# Designing an Antibody Fv Against a Mycobacterial Fatty-Acid-CoA Ligase

The target is a fatty-acid-CoA ligase from Mycobacterium, or possibly one domain of it. Enzymes of this family activate fatty acids by joining them to coenzyme A. The binder is an antibody Fv, a heavy chain (HC) paired with a light chain (LC), and residues are numbered sequentially along each chain shown.

Target sequence: MLARMDGVADAAVIGVPDQRLGEVGRAFVVARPGTGLDEASVIAYTREHLANFKTPRSVRFVDVLPRNAAGKVSKPQLRELG

Starting Fv, heavy and light chains: VH: QVQLQQSGAELVKPGASVKLSCKASGYTGTDPKMYWVKQRPGQGLEWIGEIDIKKDKTNFNEKFKSKATLTVDKSSSTAYMQLSSLTSEDSAVYYCTRGRGLAYWGQGTLVTVSA VL: DIQMTQSPASLSVSVGETVTITCRASENILGNVAWYQQKQGKSPQLLVYAASYLNDGVPSRFSGSGSGTQYSLKINSLQSEDFGSYYCQHKTSKSVTFGGGTKLEIK

The structures are computed models, and the effects of the mutations are likewise calculated from interface scores; nothing here has been measured at the bench.

## The site and the starting contacts

The site on the target is mostly loop, edged by short strands. One part is small and nonpolar: Ala9, Val30, Pro33 and Gly34. Another combines the aromatic Phe61 with the acidic Asp63, and Gln77 sits on a helix at the border. Charged Asp10 and Arg32 add polar spots.

In the starting model, HC Arg100 in CDR-H3 covers Phe61 and forms a salt bridge with Asp63, while LC Asn32 in CDR-L1 hydrogen-bonds to the same aspartate. LC Tyr49, a framework residue, lies against Ala9 and Pro33. Each round below changes one or two residues in the best design so far, the parent.

## Around Phe61 and Asp63

What happens if HC Arg100Lys/LC Asn32Tyr changes both residues that reach Asp63? The pair is predicted to be highly damaging, so the parent stays. Before, the arginine holds Phe61 and Asp63 while the asparagine touches Asp63 and Val64. Afterward, neither new side chain can be placed reliably. Lysine keeps the positive charge, so charge alone cannot explain the loss, and the round does not show which mutation is responsible.

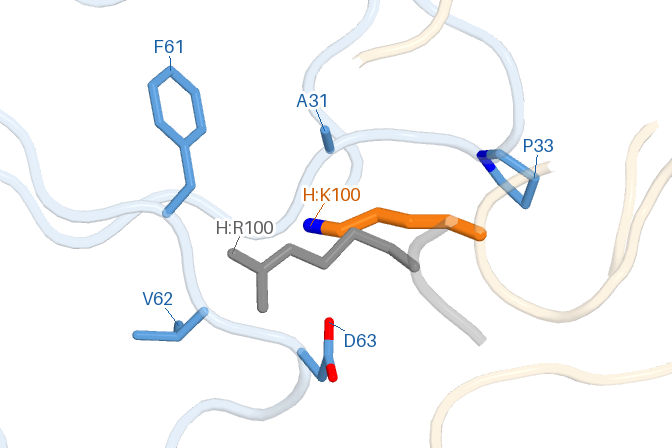
HC Arg100Lys near target Phe61 and Asp63, with the old side chain in gray, the new one in orange and the target's residues in blue. The close-ups each come from a single predicted structure, whose polar contacts are dashed; the text follows the consensus of the predictions, so the two can differ.

Does LC Leu30, in CDR-L1, need its bulk against target Gln77? With LC Leu30Ala, predicted binding is essentially unchanged, and the parent is kept. The leucine rests on Gln77; the much smaller alanine only grazes Val64, and nearby LC Asn32 no longer packs against Asp63. The leucine's contact probably contributes little in this model.

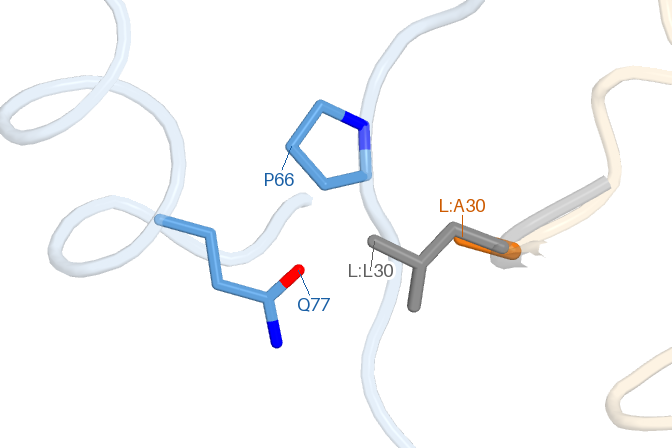
LC Leu30Ala beside target Pro66 and Gln77.

Can CDR-H1 gain from more nonpolar side chains, through HC Thr28Ile/Thr30Val? The change is predicted to be tolerated, with no real gain, and it is not carried forward. Thr28 starts with only glancing contacts around Gly36, and Ile28 has no stable one. Val30 keeps the contact with Phe61 and adds Asp38. A nonpolar side chain gains little beside a charged aspartate, which may be why the extra contact brings no benefit.

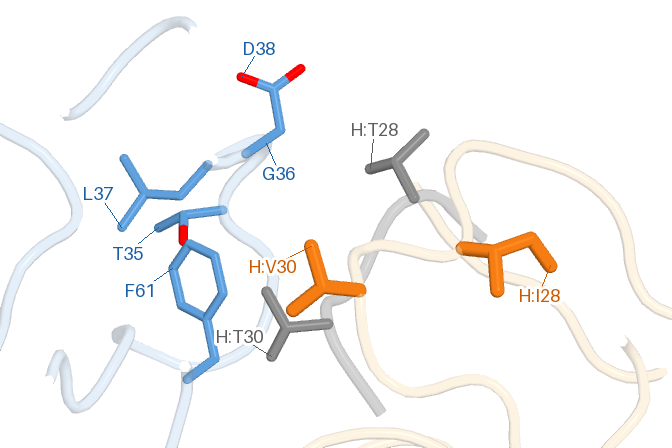
HC Thr30Val and HC Thr28Ile near target Thr35, Asp38 and Phe61.

What do a new acid in CDR-H1 and a longer amide in CDR-L1 do together, as HC Gly29Glu/LC Asn32Gln? The pair is computed to be unfavorable, and the parent stands. Glu29 gains a side-chain hydrogen bond to the backbone of Gly34, where glycine barely made contact. Gln32, however, keeps Val64 but loses Asp63, and HC Arg100 loses its salt bridge to that same aspartate. The weakened hold on Asp63 may outweigh the gain at Gly34, though the two mutations are not separated.

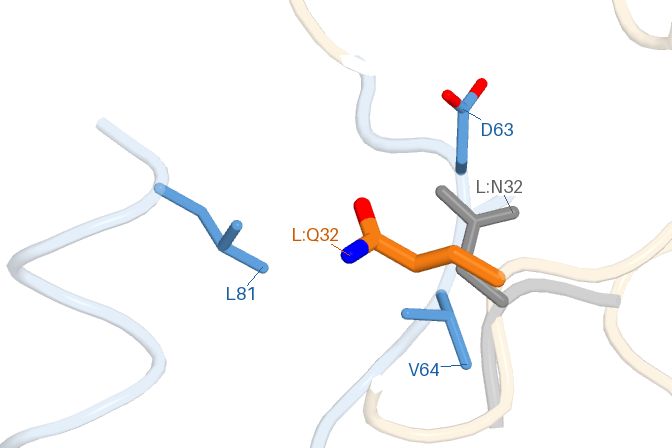
LC Asn32Gln near target Asp63 and Val64.

## Around Ala9, Asp10 and Pro33

Could branched, nonpolar side chains serve the light chain better, as LC Gly31Ile/Tyr49Ile? The modelled interface deteriorates sharply, and the parent is retained. Gly31 only brushes Val64, whereas Tyr49 lies across Ala9 and Pro33; neither isoleucine settles into a dependable position. Isoleucine is nonpolar but lacks tyrosine's broad aromatic ring, a plausible reason for the loss, although Gly31Ile may share the blame.

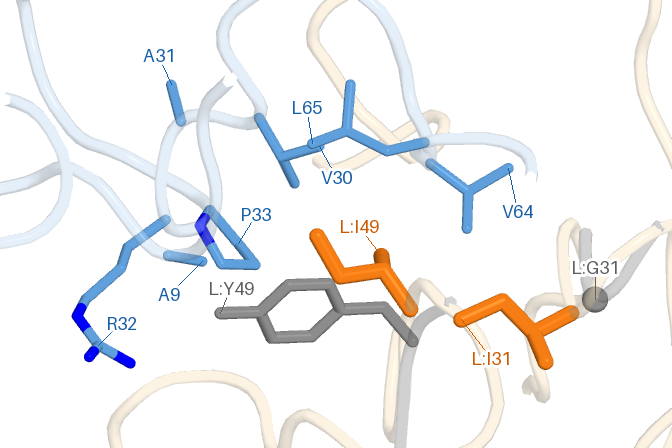
LC Tyr49Ile and LC Gly31Ile near target Ala9, Pro33 and Val64.

Is the charge on HC Arg100 essential, or can HC Arg100Met stand in? Predicted binding is about the same, so the parent remains. The arginine's contact with Phe61 and its salt bridge to Asp63 disappear, while methionine lies against Val62 and Asp63 and LC Tyr49 picks up Val30. The flexible, nonpolar methionine may recover through packing what it loses in charge pairing.

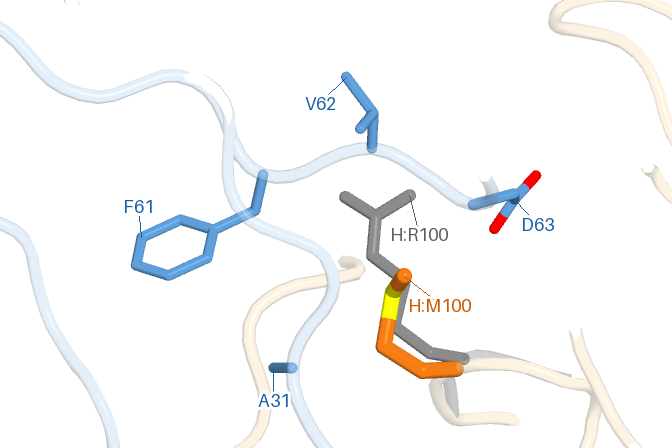
HC Arg100Met near target Phe61, Val62 and Asp63.

Would a positive charge at LC 32 suit acidic Asp63, in LC Asn32Arg/Asp56Tyr? The combination is predicted to diminish binding severely, and it is dropped. The parent has Asn32 bonded to Asp63 and Asp56, in CDR-L2, in a salt bridge with target Arg32. Neither replacement is placed with confidence. Tyrosine has no negative charge to offer Arg32, which may contribute, but the effect of each mutation remains unknown.

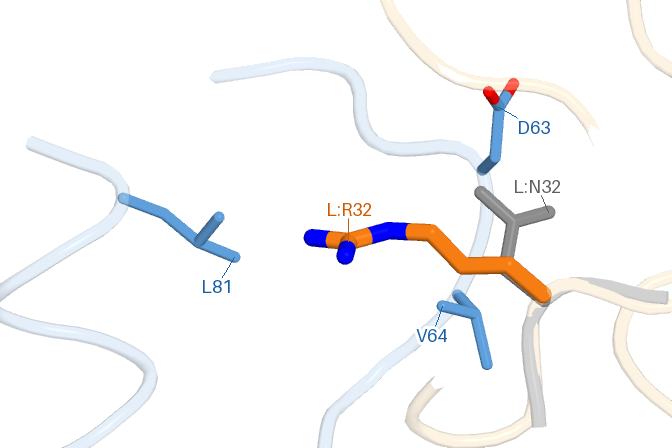
LC Asn32Arg near target Asp63 and Val64.

What if HC 100 becomes short and uncharged, with HC Arg100Asn? The change is predicted to be tolerated, with little difference either way, and the parent is kept. Asparagine gives up both Phe61 and Asp63 and makes only light contact with Ala31 and Pro33. Elsewhere, LC Leu30 gains Pro66 and LC Tyr49 gains Val30. Those new nonpolar contacts may offset the loss.

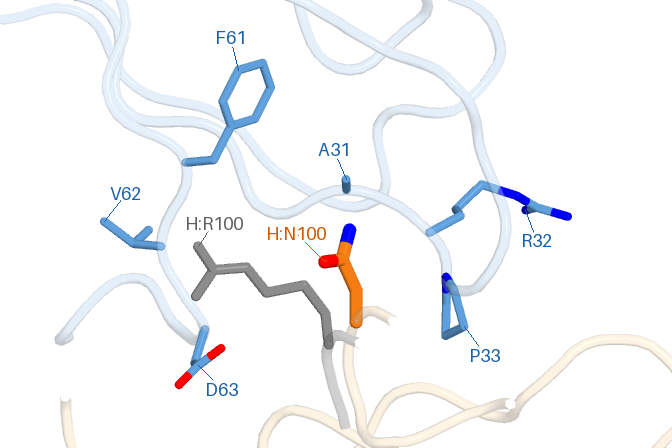
HC Arg100Asn near target Ala31, Pro33, Phe61 and Asp63.

Can two light-chain tyrosines be exchanged for small or acidic residues, as LC Tyr49Ser/Tyr53Asp? This is computed to be strongly unfavorable, and the parent is unchanged. Tyr49 covers Ala9 and Pro33; Tyr53, in CDR-L2, packs on Ala9 and Asp10 and hydrogen-bonds to Asp10. The model cannot settle either replacement. An aspartate at 53 would probably be repelled by Asp10, and serine is far smaller than tyrosine, but the round cannot divide the damage between them.

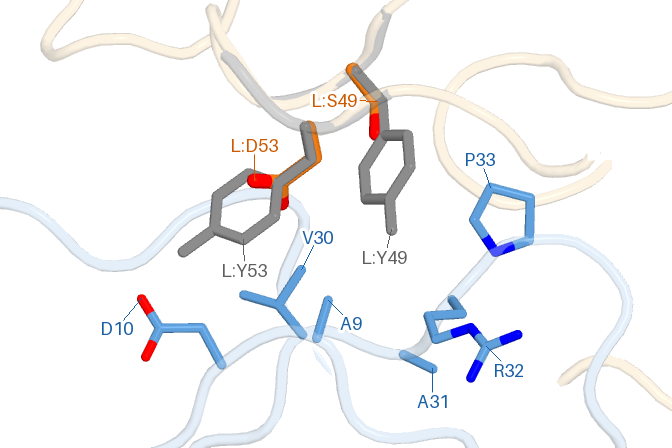
LC Tyr49Ser and LC Tyr53Asp laid onto the earlier design's pose, near target Ala9, Asp10 and Pro33.

Does the opposite charge work better there, in LC Gly31Met/Tyr53Arg? Predicted binding is roughly unchanged, so neither mutation is adopted. Arg53 still covers Ala9 and Asp10, adding a salt bridge to the aspartate and a side-chain hydrogen bond to the backbone of Ala9. Met31 makes only faint contacts with Val64 and Arg67. The favorable charge pairing at Asp10 probably does little more than replace what tyrosine already provides.

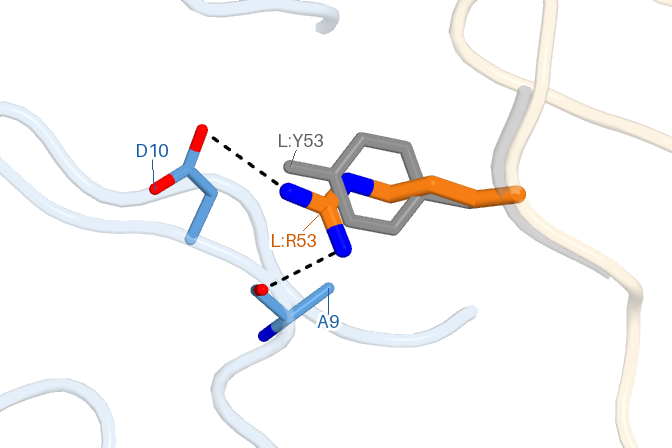
LC Tyr53Arg near target Ala9 and Asp10.

## From Gln77 across to Pro33

Can CDR-L1 reach further with an aromatic ring, in LC Leu30Phe/Ser52Lys? The pair is predicted to boost binding, and both mutations are carried forward in a new parent. Phe30 keeps leucine's contact with Gln77 and adds Pro66, while LC Tyr49 gains Val30. There are costs: LC Asn32 lets go of Asp63, and HC Tyr104 no longer packs on Gly34. Lys52, like the serine before it, has no steady contact. The broader nonpolar surface of phenylalanine is a likely source of the gain, but lysine's contribution is not isolated.

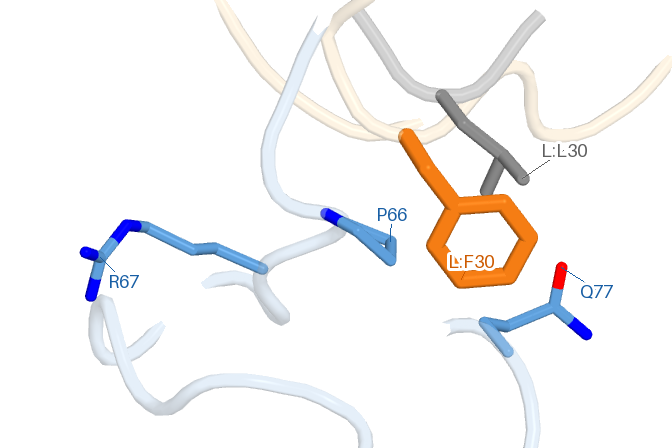
LC Leu30Phe beside target Pro66 and Gln77.

How does CDR-H3 respond to a large ring next to an amide, with HC Ala103Phe/Tyr104Gln? Predicted binding barely moves, and the parent stays. Phe103 keeps Pro33 and extends to Gly34, but Gln104 loses Tyr104's hydrogen bond to the Gly34 backbone and finds no steady partner. The added nonpolar contact and the lost polar one may roughly cancel.

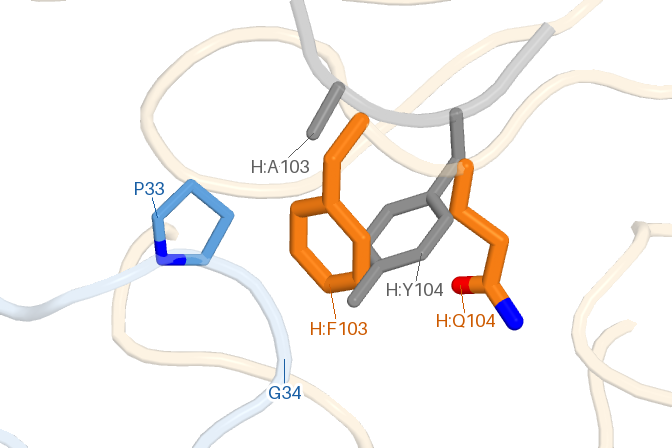
HC Ala103Phe and HC Tyr104Gln near target Pro33 and Gly34.

Will the light-chain loops accept LC Ala50Pro/Lys91Arg? The pair is predicted to be severely damaging and goes no further. Ala50 packs on Val64, and Lys91, in CDR-L3, forms a salt bridge with Asp63; both replacements lack a reliable placement. Arginine retains the positive charge, so proline's rigidity is the likelier problem, though this remains unproven.

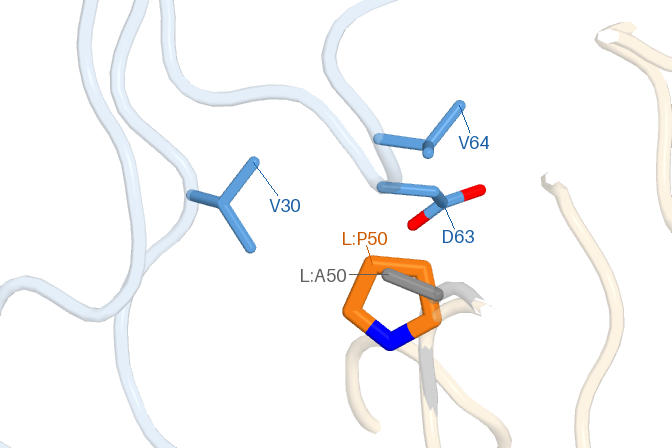
LC Ala50Pro laid onto the earlier design's pose, near target Val30, Asp63 and Val64.

## The Gly34 loop and its neighbors

What does HC Gly29Glu do in a different pairing, with LC Tyr53Phe? The modelled interface improves, and both mutations join the parent. Glu29 again packs on Gly34 and hydrogen-bonds to its backbone. Phe53 still covers Ala9 and Asp10 but gives up tyrosine's hydrogen bond to Asp10. HC Arg100 shifts toward Ala31 and loses its hydrogen bond to Phe61, while LC Lys52 now sits near the like-charged Arg67. The new hold on Gly34 probably helps, but the shares of the two mutations are unknown.

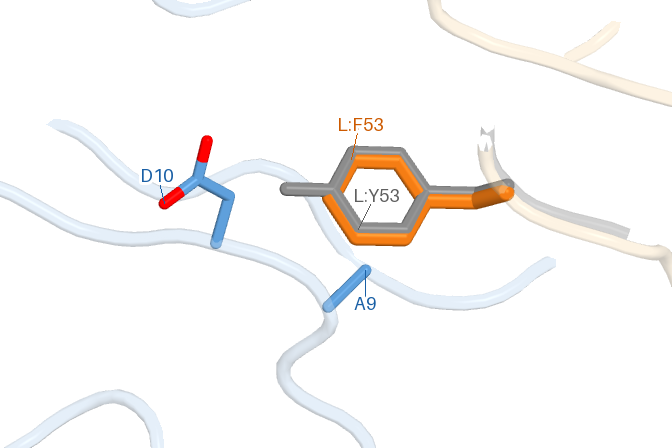
LC Tyr53Phe near target Ala9 and Asp10.

Can LC Phe30Pro/Tyr49Lys replace two aromatic residues at once? It is predicted to weaken binding greatly, and the parent stands. Phe30 covers Pro66 and Gln77, and Tyr49 spans Ala9, Val30 and Pro33; neither replacement has a trustworthy position. Lysine puts a positive charge where tyrosine met a largely nonpolar surface, a likely handicap, while the effect of Phe30Pro cannot be separated.

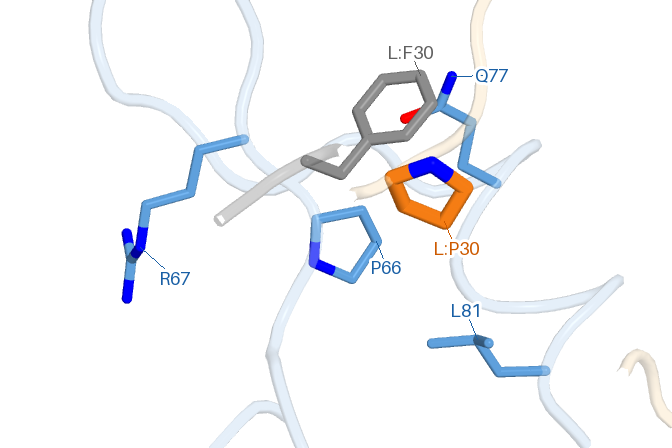
LC Phe30Pro near target Pro66, Arg67 and Gln77.

Does a mid-sized nonpolar side chain suit CDR-H3, with HC Ala103Leu alone? The mutation is computed to be favorable and enters the parent. Alanine hardly reaches Pro33 in this parent, whereas leucine packs firmly against it. HC Glu29 gains Thr35 but loses its hydrogen bond to Gly34. Because nothing else changes in this round, the predicted gain belongs to leucine, probably through its larger nonpolar contact with Pro33.

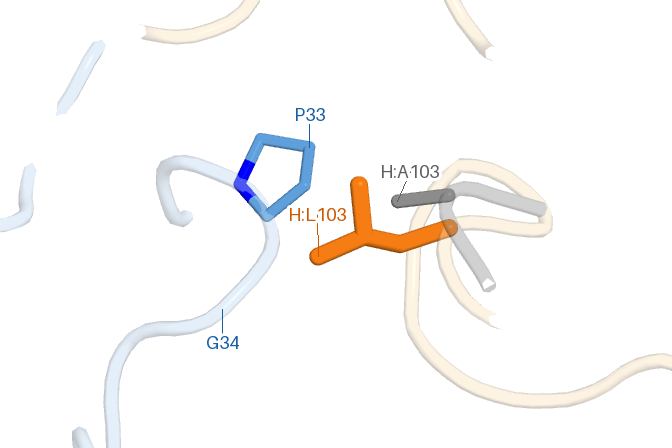
HC Ala103Leu near target Pro33 and Gly34.

What if two positions step back, with HC Glu29Gly/LC Phe30Leu? Predicted binding is reduced, so Glu29 and Phe30 both stay. Glycine only skims Thr35, where glutamate packed on Gly34 and Thr35. Leucine holds Gln77 but loses Pro66. The smaller side chains probably cover the target less well, though the round cannot rank the two losses.

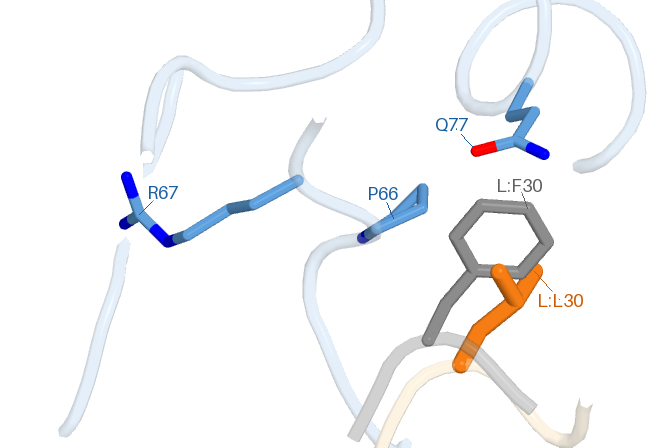
LC Phe30Leu beside target Pro66 and Gln77.

Is a still larger side chain useful at HC 103, with HC Leu103Phe/LC Asp56Glu? The pair is predicted to be disadvantageous, and the parent is kept. Phe103 still packs on Pro33, but LC Leu46 loses that proline, and HC Glu29 trades its packing on Gly34 and Thr35 for a hydrogen bond to the Gly34 backbone. Glu56 loses even Asp56's weak contact with Arg32. The bulkier ring may crowd its neighbors, but the glutamate could also contribute.

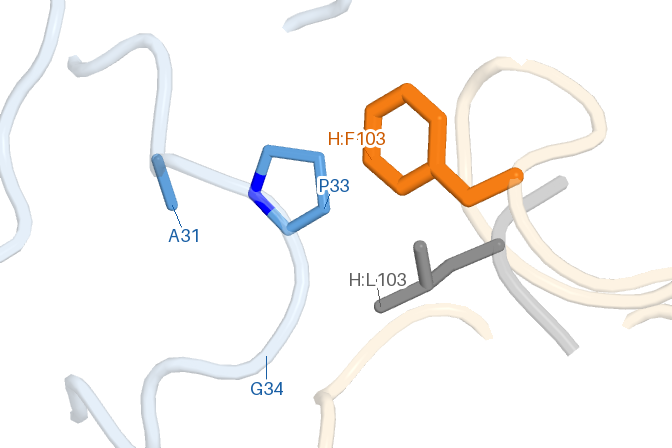
HC Leu103Phe near target Ala31, Pro33 and Gly34.

## The best design

The overall best is the parent containing HC Gly29Glu, HC Ala103Leu, LC Leu30Phe, LC Ser52Lys and LC Tyr53Phe. It is predicted to bind far better than the starting Fv, with a confidently modelled interface.

Best Fv, heavy and light chains: VH: QVQLQQSGAELVKPGASVKLSCKASGYTETDPKMYWVKQRPGQGLEWIGEIDIKKDKTNFNEKFKSKATLTVDKSSSTAYMQLSSLTSEDSAVYYCTRGRGLLYWGQGTLVTVSA VL: DIQMTQSPASLSVSVGETVTITCRASENIFGNVAWYQQKQGKSPQLLVYAAKFLNDGVPSRFSGSGSGTQYSLKINSLQSEDFGSYYCQHKTSKSVTFGGGTKLEIK

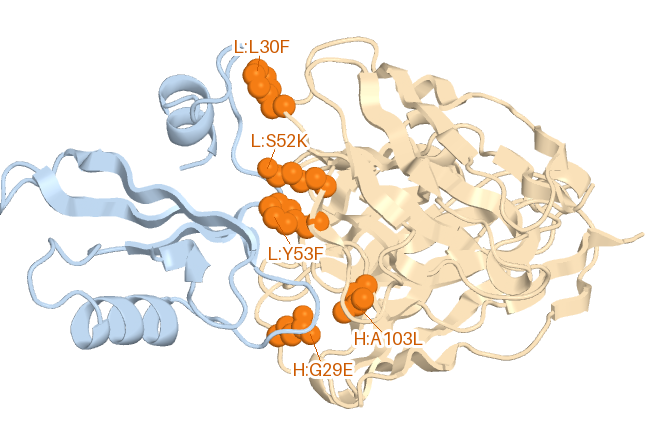
The whole final complex, with the target in pale blue, the binder in pale orange and the side chains that differ from the start as orange spheres.

## What this target wants from a binder

The predictions favor nonpolar and aromatic cover over the small residues of the site. LC Tyr49 is central, spanning Ala9, Val30, Arg32 and Pro33 in the best design. Isoleucine, serine and lysine there all coincide with large predicted losses, though always beside a second mutation. At LC 53, an aromatic ring suits Ala9 and Asp10; arginine is tolerated, while aspartate appears in a strongly damaging pair.

At HC 103, leucine against Pro33 has the clearest support because it was tested alone, and phenylalanine shows no advantage. At LC 30, phenylalanine reaching Pro66 and Gln77 looks best, with its exact share uncertain. HC Glu29 appears useful beside Gly34 and Thr35, but its benefit depends on its partners: it also occurs in a losing pair.

Near Asp63, charge is not a simple guide. HC Arg100 can become methionine or asparagine at little predicted cost, yet every tested change at LC Asn32 belongs to a losing pair. It is prudent to keep that asparagine, along with LC Ala50 and LC Lys91, whose joint replacement is severely damaging. LC Asp56 also merits caution, since both of its replacements occur in losing pairs. Overall, the predictions favor filling the nonpolar surface with side chains of suitable size, and avoiding proline in the light-chain loops, negative charge beside Asp10 and the loss of Tyr49.